Designing an antibody against a RelE/ParE family toxin

The surface this antibody covers combines a hydrophobic patch, formed by a tryptophan, a leucine and an alanine in one loop, with nearby glutamates on helical segments and arginines on strands. The target is a RelE/ParE family toxin from an Actinomycetes type II toxin-antitoxin system.

Target sequence: MTLNVRYHPEALAELRAGVAWYEDRGAGLGDRFEGAVDEVIDTVLEWPELGAIWPGWDSIPVVRSRRVAGFPYRLVYLVQPAELVVLALAHDKRLPGYWRERAGA

Starting antibody Fv: VH: QVELVQSGAEVKKPGESLKISCKGSGYNLLEPIFGWVRQAPGKGLEWMGIIILIDGKTRYSPSFQGQVTISADKSISTAYLQWSSLKASDTAMYYCARLSSVGYSPVFLYWGQGTLVTVSS VL: DIALTQPASVSGSPGQSITISCTGTSSVFEDNDSVSWYQQHPGKAPKLMIYEVSKRLSGVSNRFSGSKSGNTASLTISGLQAEDEADYYCSSFIETQALWVFGGGTKLTVL

This is the structural model for those sequences.
């Protein structure tokens, strides 16, 4: 089964902000950040259940996360029929769970 | 109150088939990953593979790919480990475990009591 | 190959501290914080003690601590007690390959 990737609008904004921020810090760093996000999404598409369940989450659909390799970010996601929903690109310094309302809870 | 109860000890001869089981209780769909771990007598732990109960998807350790079959029956929350033709070198303790996300990576949090398999002539 | 190397045995006297090492190949450990430690008493199933390098599972004594530097993770047990005599295994999850690996195990003897 192939899942379509959908970004929550605020998650897409976080991606774009991160890309811009890293590119401003060094040419090509924005591309590396975006590439790392793409790689973690590919891993999630293959093994959605291997992402860590968000601490204390007990509802369906399950909210999970995975590290963005090499960057202080986590990809926060859930799986719905036929789609992978990216809820957040959460910087490690953001308040844990700030994205919670994006899951419809 | 997660519990994993494994089937009883087995004494078999080389060439025989075997299927052992691991029944989970207290389990919910949020943590659907069962794993199998081998421990030969006097030896260390070896990861054999996992199964995801929701869809039956498996991942085998390269060392065990093609050596065993991992399967499940999600209607009774039970995972299985199966050999088509046992060898003496399959003599070991076999643990099932449920993987859980106490942190950011799945770990072997809950363990069954083990199933001792003895293969000898 | 993906491997975790541990000393075969370590020993200590009651009240002392000991450290068990777990060395991975450079490709496995450099950016991997998914190190966990398991304790196994004779005849018993393994028990998770430490996850994410240094985090103790609820109910695990603060005498147990974990750390990692470069390609080596360490489990330190302070104030050794007789019941600490057991086998100890490190383990890692290799996310990009969806593989788990255990170290070869270390037998701790309390003299």
């Amino acid at each position: 089964m192939t899942l379509n990737v959908r970004y929550h609008p605020e998650a897409l904004a976080e991606l774009r902000a991160g890309v811009a921020w890293y590119e401003d810090r060094g040419a090509g760093l924005g591309d590396r950040f975006e590439g790392a996000v793409d790689e973690v999404i590919d891993t999630v598409l293959e093994w959605p259940e291997l992402g860590a369940i968000w601490p204390g989450w007990d509802s369906i659909p399950v909210v999970r996360s995975r590290r963005v390799a090499g960057f202080p970010y986590r990809l926060v996601y859930l799986v719905q029929p036929a789609e992978l929903v990216v809820l957040a690109l959460a910087h490690d310094k953001r308040l844990p769970g700030y994205w919670r309302e994006r899951a419809g809870a | 109150q997660v519990e994993l109860v494994q089937s009883g000890a087995e004494v078999k001869k080389p060439g025989e088939s075997l299927k052992i089981s691991c029944k989970g209780s207290g389990y919910n769909l949020l943590e659907p990953i069962f794993g199998w771990v081998r421990q030969a007598p006097g030896k260390g732990l070896e990861w054999m593979g996992i199964i995801i109960l929701i869809d039956g998807k498996t991942r085998y350790s390269p060392s065990f790919q093609g050596q065993v079959t991992i399967s499940a029956d999600k209607s009774i929350s039970t995972a299985y480990l199966q050999w088509s033709s046992l060898k003496a070198s399959d003599t070991a303790m076999y643990y099932c475990a449920r993987l859980s996300s106490v942190g950011y990576s799945p770990v072997f949090l809950y363990w069954g009591q083990g199933t001792l398999v003895t293969v000898s002539s | 190959d993906i491997a975790l190397t541990q000393p075969a045995s370590v020993s200590g006297s009651p009240g002392q501290s000991i450290t068990i090492s777990c060395t991975g190949t450079s490709s496995v450990f450099e950016d991997n914080d998914s190190v966990s430690w398991y304790q196994q008493h004779p005849g018993k199933a393994p028990k998770l003690m430490i996850y994410e390098v240094s985090k103790r599972l609820s109910g695990v004594s603060n005498r147990f601590s974990g750390s990692k530097s470069g390609n080596t993770a360490s489990l330190t047990i302070s104030g050794l007690q007789a019941e600490d005599e057991a086998d100890y295994y490190c383990s890692s999850f290799i996310e990009t390959q969806a593989l788990w690996v255990f170290g070869g195990g270390t037998k701790l003897t309390v003299l």

Numbering is sequential along each chain and follows no antibody scheme. All structures and effects on binding are computed, not measured.

At the start, heavy-chain Ile52, Lys57 and Arg59 and light-chain Ala98 gather around target Trp47, while light-chain Phe93 and Trp100 cover target Leu50. Heavy-chain Ser101 and Tyr104 meet target Ala52, and light-chain Asp33 and Glu95 form salt bridges with target Arg67 and Arg66, respectively. Each mutant is built on, and compared with, the best design so far, called the incumbent.

1. Is heavy-chain Ile33→Trp/Tyr104→Trp harmful or helpful to the complex? Very harmful, the prediction says. Heavy-chain Ile33 only grazes target Glu49 and Leu50, while heavy-chain Tyr104 rests on target Ala52 and Arg74. The mutant has no reliable binding pose, perhaps because there is too little room for both indole rings. The starting design remains the incumbent.

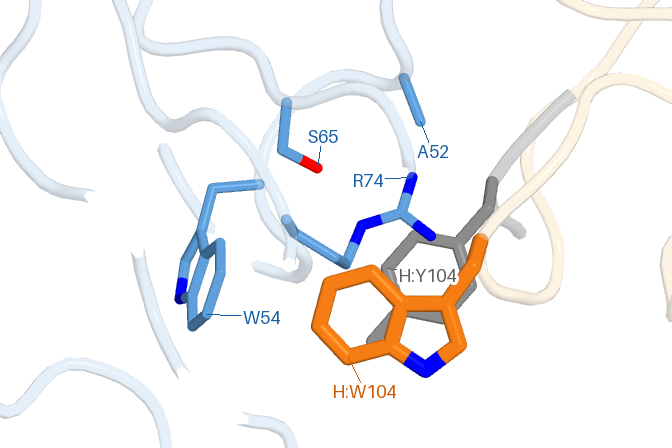
Heavy-chain Tyr104→Trp, with the old side chain gray, the new one orange, and target Ala52, Trp54, Ser65 and Arg74 blue. Throughout, dashed lines are the polar contacts of just the one model drawn; some don't hold up in repeat predictions, and the text doesn't count them.

2. How would heavy-chain Leu30→Arg/Ile52→Val with light-chain Asp33→Glu change engagement with the target? Predicted engagement is about the same. Heavy-chain residue 30 trades packing on target Val62 for Ile53 and adds hydrogen bonds to target Trp57 and Arg64. Heavy-chain Val52 still meets target Trp47 and Glu49, but light-chain Glu33 loses the salt bridge to target Arg67. Gains and losses may cancel, and the incumbent stays.

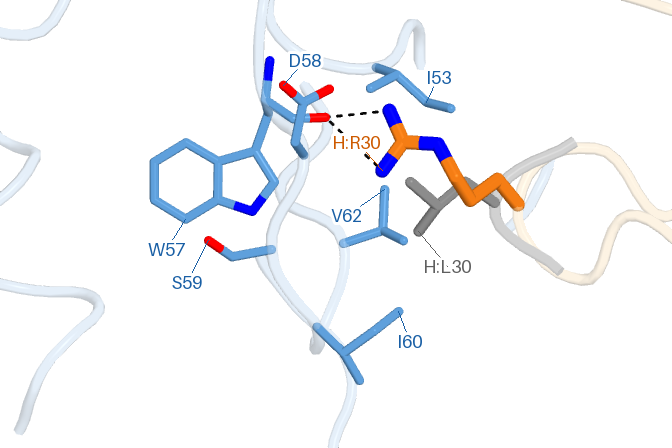
Heavy-chain Leu30→Arg beside target Ile53, Trp57, Asp58 and Val62.

3. Does heavy-chain Arg59→Glu/Pro106→Asp strengthen binding? No, predicted binding gets far weaker. Heavy-chain Arg59 lies against target Trp47, and heavy-chain Pro106 brushes target Leu50. The mutant cannot be placed with confidence and is dropped. Added carboxylates plausibly suit neither the hydrophobic patch nor the glutamates around it.

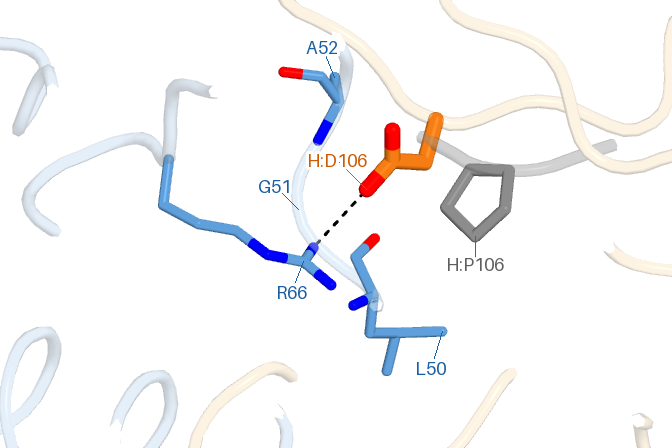
Heavy-chain Pro106→Asp near target Leu50, Gly51, Ala52 and Arg66.

4. Does heavy-chain Leu30→Asn with light-chain Ala98→Gly enhance binding? No, it reduces modelled binding, so neither substitution is kept. The original leucine touches target Val62 and the alanine touches target Trp47. Both replacements offer less nonpolar surface, which may explain the loss, although the new pose is too uncertain to tell.

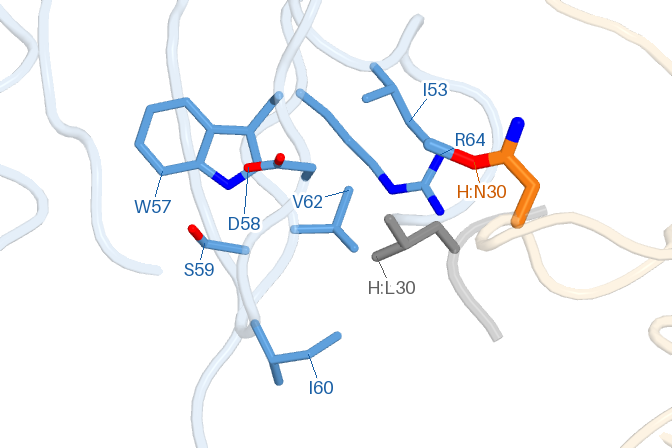
Heavy-chain Leu30→Asn with target Ile53, Trp57, Val62 and Arg64.

5. Is heavy-chain Ile33→Met/Arg59→Ser worse at binding than the incumbent? Yes, it is predicted to be worse, and it is set aside. No dependable pose emerges. Serine is probably too short to cover target Trp47 as arginine does, and flexible methionine may fit less well than isoleucine beside target Glu49 and Leu50.

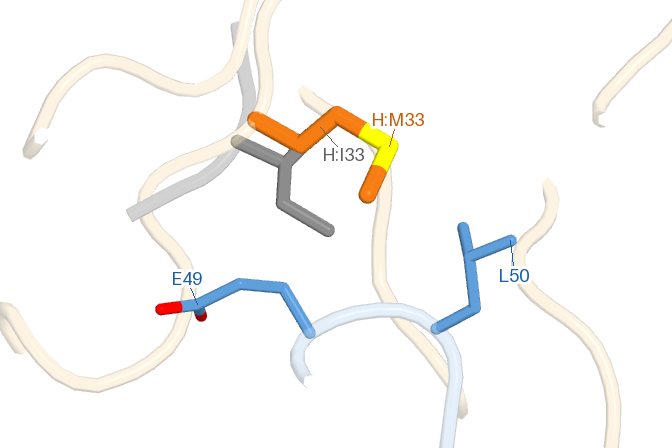
Heavy-chain Ile33→Met next to target Glu49 and Leu50.

6. Is heavy-chain Thr58→Ser with light-chain Asp33→Ser harmful or helpful? Neither; the computed effect is roughly neutral, and the incumbent stands. Heavy-chain residue 58 skims target Trp47 either way. The salt bridge to target Arg67 disappears, along with some packing elsewhere, but light-chain Asn32 takes up contact with that arginine. The bridge therefore seems replaceable.

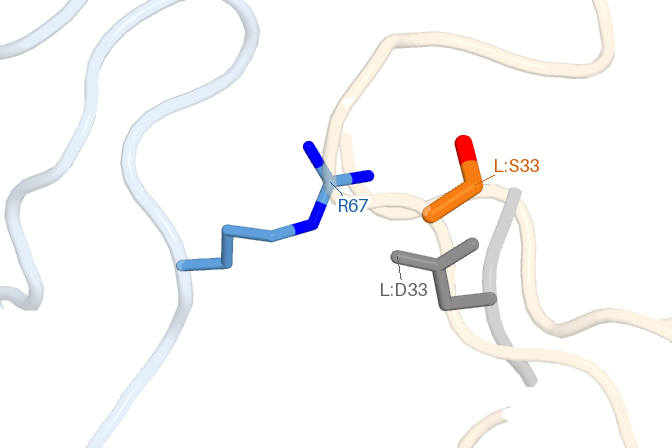
Light-chain Asp33→Ser beside target Arg67.

7. How would heavy-chain Ser101→Ile with light-chain Ala98→Phe change engagement? It greatly weakens predicted engagement. The small original residues sit directly against target Ala52 and Trp47, respectively, and the mutant finds no convincing pose. Extra bulk may crowd these sites despite its hydrophobic character. Neither substitution goes forward.

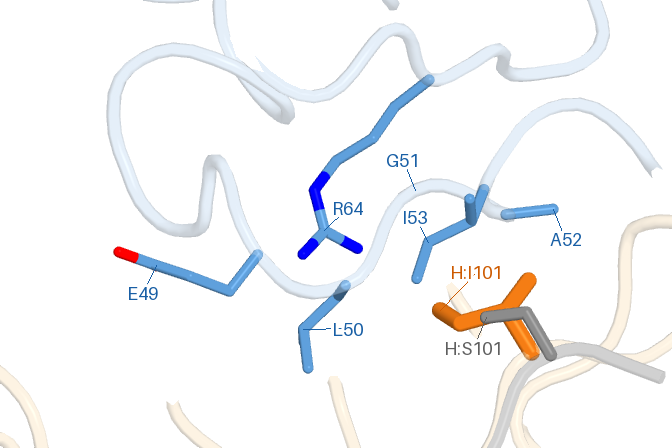
Heavy-chain Ser101→Ile, laid onto the earlier design's pose, near target Gly51, Ala52 and Ile53.

8. Does heavy-chain Ile33→Arg/Tyr104→Arg with light-chain Phe93→Trp strengthen binding? No, binding is expected to weaken, and the incumbent holds. The new contacts are uncertain. Replacing the tyrosine that lies on target Arg74 could bring like charges together, while the other substitutions add charge and bulk around target Leu50.

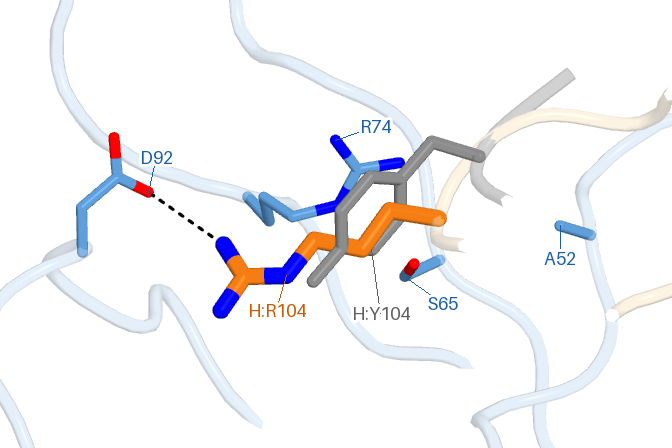
Heavy-chain Tyr104→Arg with target Ala52, Ser65, Arg74 and Asp92.

9. Does heavy-chain Ser101→Asn with light-chain Phe93→Lys/Trp100→Gln enhance binding? No, it sharply reduces predicted binding. Both light-chain rings covering target Leu50 give way to polar side chains, and the residue facing target Ala52 grows. Loss of hydrophobic cover is a reasonable explanation, though there is no trustworthy pose to check. The mutant is discarded.

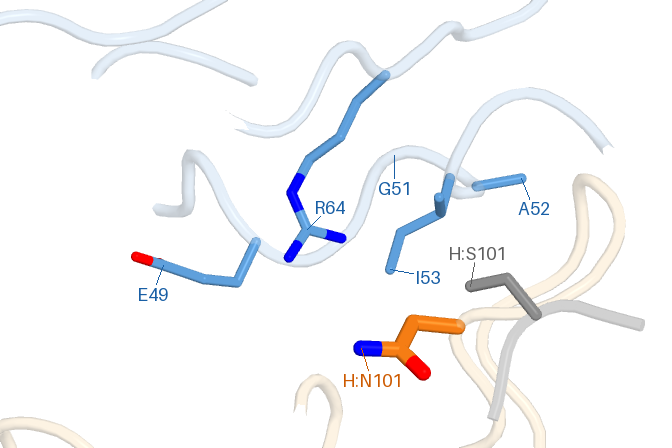
Heavy-chain Ser101→Asn near target Glu49, Ala52, Ile53 and Arg64.

10. Is heavy-chain Leu30→Arg/Ile52→Val/Asp55→Ser worse at binding than the incumbent? No, it is predicted to be better, and it becomes the incumbent. Heavy-chain Arg30 keeps contact with target Val62 and hydrogen-bonds to the backbone of target Trp57 and Asp58. Heavy-chain Val52 holds target Glu49, while heavy-chain Ile50 takes over its packing on target Trp47. The new serine has no steady contact but removes a negative charge near target Glu49, which now pairs with heavy-chain Lys57. Heavy-chain Glu31 also pairs with target Arg64. Comparison with mutant 2 suggests that relieving repulsion helps, but that mutant also differs in its light chain, so the cause is not isolated.

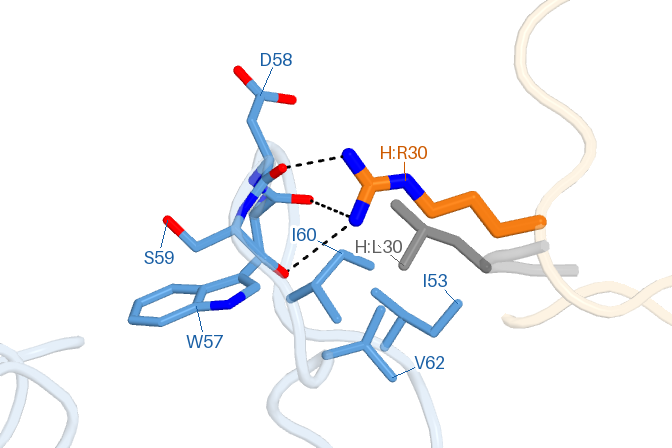
Heavy-chain Leu30→Arg alongside target Trp57, Asp58, Ser59 and Val62.

11. Is heavy-chain Val52→Ala/Gly103→Ser harmful or helpful to the complex? Harmful, as modelled, so it is not retained. Heavy-chain residue 52 shifts its contact from target Glu49 to Trp47, and the serine, like the glycine, hardly reaches target Ala52. Heavy-chain Ser101 loses its packing on that alanine, and heavy-chain Glu31 its bridge to target Arg64. New contacts elsewhere apparently fail to compensate.

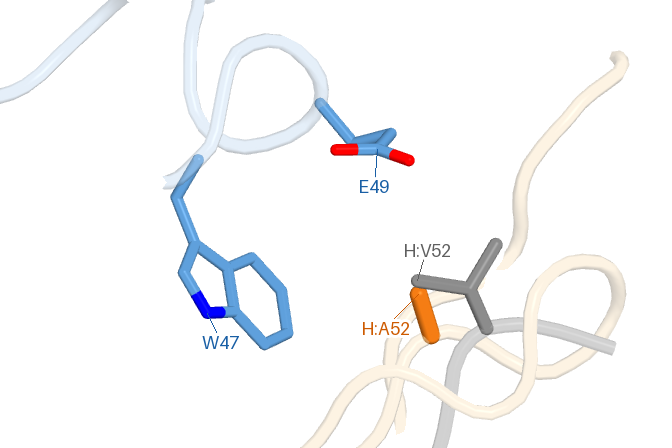
Heavy-chain Val52→Ala beside target Trp47 and Glu49.

12. How would heavy-chain Lys57→Ile with light-chain Phe93→Tyr change engagement? Computed engagement is far weaker, and the incumbent stays. The lysine hydrogen-bonds to the backbone of target Glu46, lies on target Trp47 and pairs with target Glu49. Isoleucine can supply neither polar interaction, and tyrosine adds a hydroxyl near target Leu50. With the pose unresolved, either could contribute.

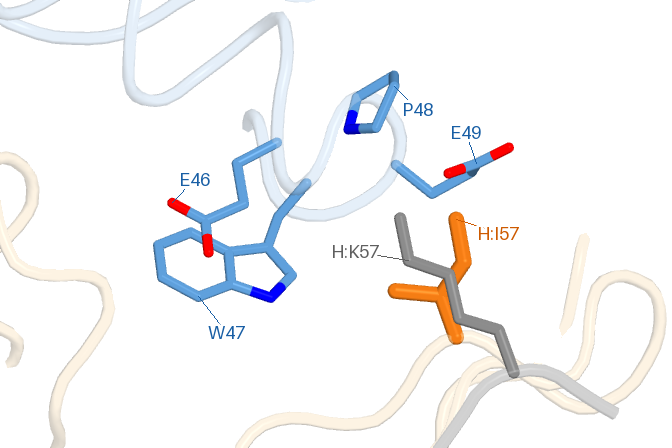
Heavy-chain Lys57→Ile with target Glu46, Trp47, Pro48 and Glu49.

13. Does heavy-chain Arg59→Ser with light-chain Ala98→Trp/Trp100→Ile strengthen binding? No, predicted binding falls steeply. Around target Trp47, a long side chain shrinks and a small one swells, while target Leu50 loses an aromatic partner. This probably spoils the fit to the hydrophobic patch. No credible pose results, and the mutant is dropped.

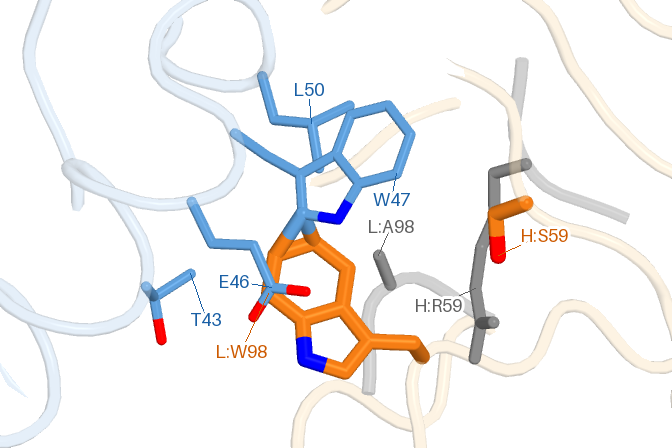
Light-chain Ala98→Trp and heavy-chain Arg59→Ser near target Thr43, Glu46, Trp47 and Leu50.

14. Does heavy-chain Lys57→Tyr with light-chain Asp33→Tyr enhance binding? No, it is expected to reduce binding greatly. The original residues form salt bridges with target Glu49 and Arg67, which neutral tyrosines cannot do, and the mutant's placement is unclear. Mutant 6 tolerates losing the latter bridge, so the missing lysine or the added bulk seems a likelier cause. The incumbent is unchanged.

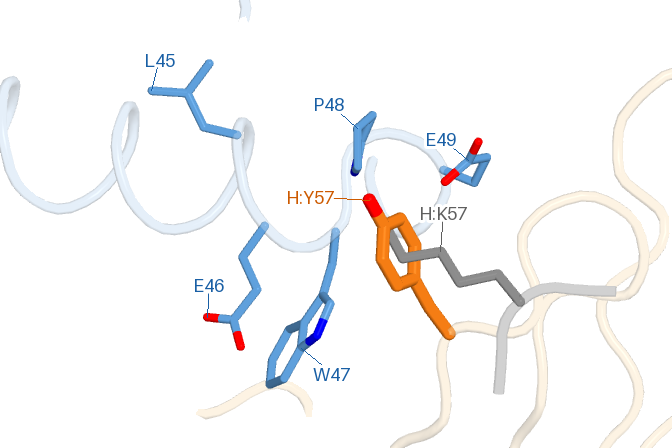
Heavy-chain Lys57→Tyr next to target Leu45, Glu46, Trp47 and Glu49.

15. Is heavy-chain Glu31→Asn/Tyr104→Gly worse at binding than the incumbent? Yes, modelled binding is worse, and neither substitution is kept. Asparagine gives up the salt bridge to target Arg64, and glycine only grazes target Arg74, where the tyrosine packs. Heavy-chain Lys57 also loses its bridge to target Glu49. Any of these losses might matter.

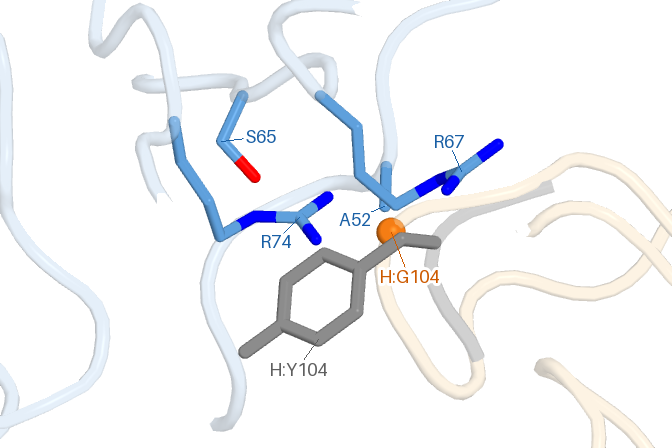
Heavy-chain Tyr104→Gly with target Ala52, Ser65, Arg67 and Arg74.

16. Is heavy-chain Pro106→Val with light-chain Asp33→Glu harmful or helpful? Very helpful, by prediction, and this mutant becomes the incumbent. Where proline only brushes target Leu50, valine packs against target Ala52, and heavy-chain Ile33 and Ile50 now close onto that leucine. Salt bridges to target Arg67, Arg64 and Glu49 are lost. Better hydrophobic packing plausibly outweighs them, though neither substitution is tested alone.

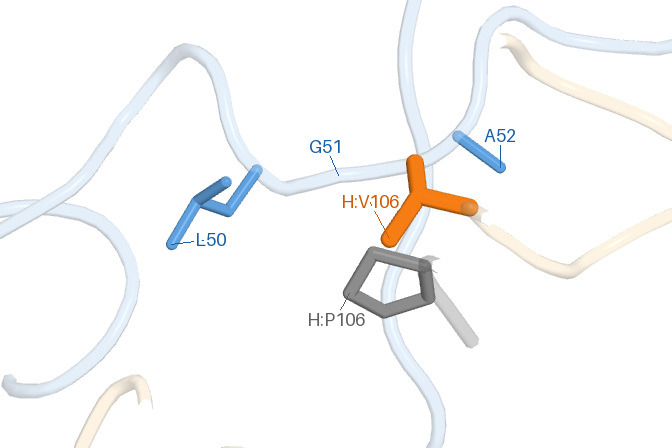
Heavy-chain Pro106→Val beside target Leu50, Gly51 and Ala52.

17. How would heavy-chain Ile33→Leu/Ser105→Asn with light-chain Phe93→Tyr change engagement? It weakens predicted engagement, so the incumbent stands. Both heavy-chain replacements keep much the same contacts. Light-chain residue 93 exchanges packing on target Leu50 for hydrogen bonds to its backbone and to target Arg66. Heavy-chain Ile50 and light-chain Ala98 lose their hold on the hydrophobic patch, a cost the new polar contacts seem not to repay.

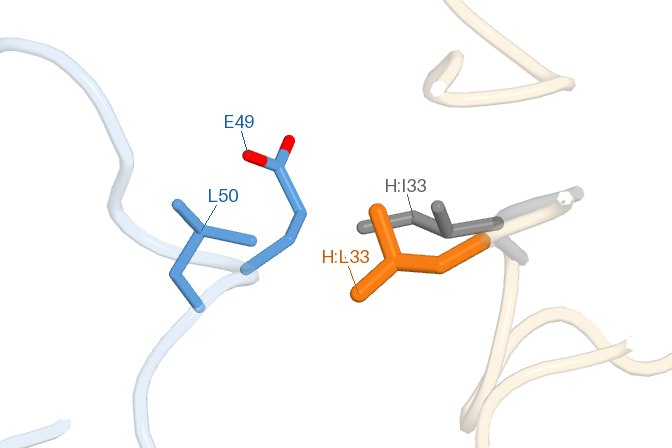
Heavy-chain Ile33→Leu near target Glu49 and Leu50.

18. Does heavy-chain Leu99→Phe/Ser101→Leu with light-chain Asp31→Glu strengthen binding? No, computed binding gets much weaker, and the mutant is set aside. The phenylalanine gains packing on target Leu50, and the glutamate gains a salt bridge to target Arg32. Heavy-chain Leu101 still touches target Ala52 and Ile53 but lacks serine's hydrogen bond to the latter's backbone, and heavy-chain Arg30 and Ile33 also lose contacts. Crowding is possible, but the contacts alone do not explain so large a drop.

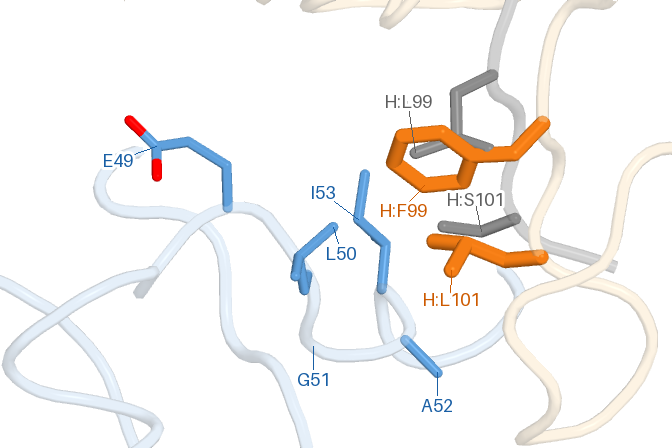
Heavy-chain Leu99→Phe/Ser101→Leu with target Glu49, Leu50, Ala52 and Ile53.

The best design overall is mutant 16, which is predicted to bind far better than the start. It carries heavy-chain Leu30→Arg/Ile52→Val/Asp55→Ser/Pro106→Val and light-chain Asp33→Glu.

Final antibody Fv: VH: QVELVQSGAEVKKPGESLKISCKGSGYNLREPIFGWVRQAPGKGLEWMGIIVLISGKTRYSPSFQGQVTISADKSISTAYLQWSSLKASDTAMYYCARLSSVGYSVVFLYWGQGTLVTVSS VL: DIALTQPASVSGSPGQSITISCTGTSSVFEDNESVSWYQQHPGKAPKLMIYEVSKRLSGVSNRFSGSKSGNTASLTISGLQAEDEADYYCSSFIETQALWVFGGGTKLTVL

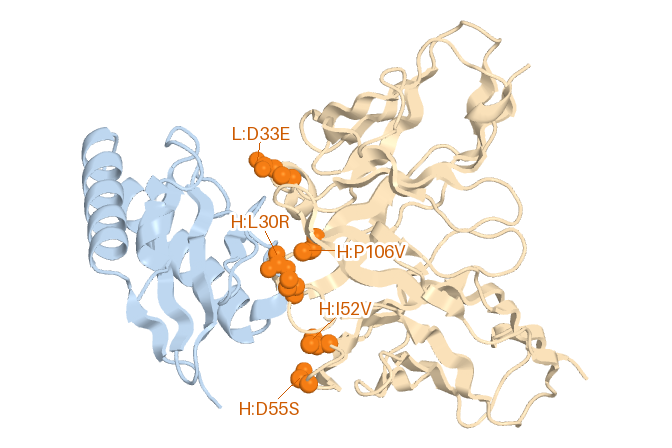
The whole final complex, with the target pale blue, the binder pale orange and the side chains that differ from the start as orange spheres.

The predictions favor a close, largely nonpolar fit around target Trp47, Leu50 and Ala52. Heavy-chain Ile33, Ile50, Val52 and Val106 provide branched aliphatic surfaces, light-chain Phe93 and Trp100 provide aromatic cover, and light-chain Ala98 adds a small contact. Long, basic side chains at heavy-chain positions 57 and 59 lie on target Trp47 near the target's glutamates, while heavy-chain Tyr104 spreads over target Trp54, Pro55 and Arg74.

They also favor hydrogen bonds to the target's backbone, made by heavy-chain Arg30, Lys57 and Ser101 with target Trp57, Glu46 and Ile53, respectively. Salt bridges appear more expendable, and a neutral residue at heavy-chain position 55 avoids a like charge beside target Glu49.

Because every mutant combines substitutions, cautions about single positions remain inferences. The predictions lean against enlarging heavy-chain Ser101 or light-chain Ala98, replacing heavy-chain Ile33, Lys57, Arg59 or Tyr104, adding acids beside the hydrophobic patch, and trading the packing on target Leu50 for polar contacts.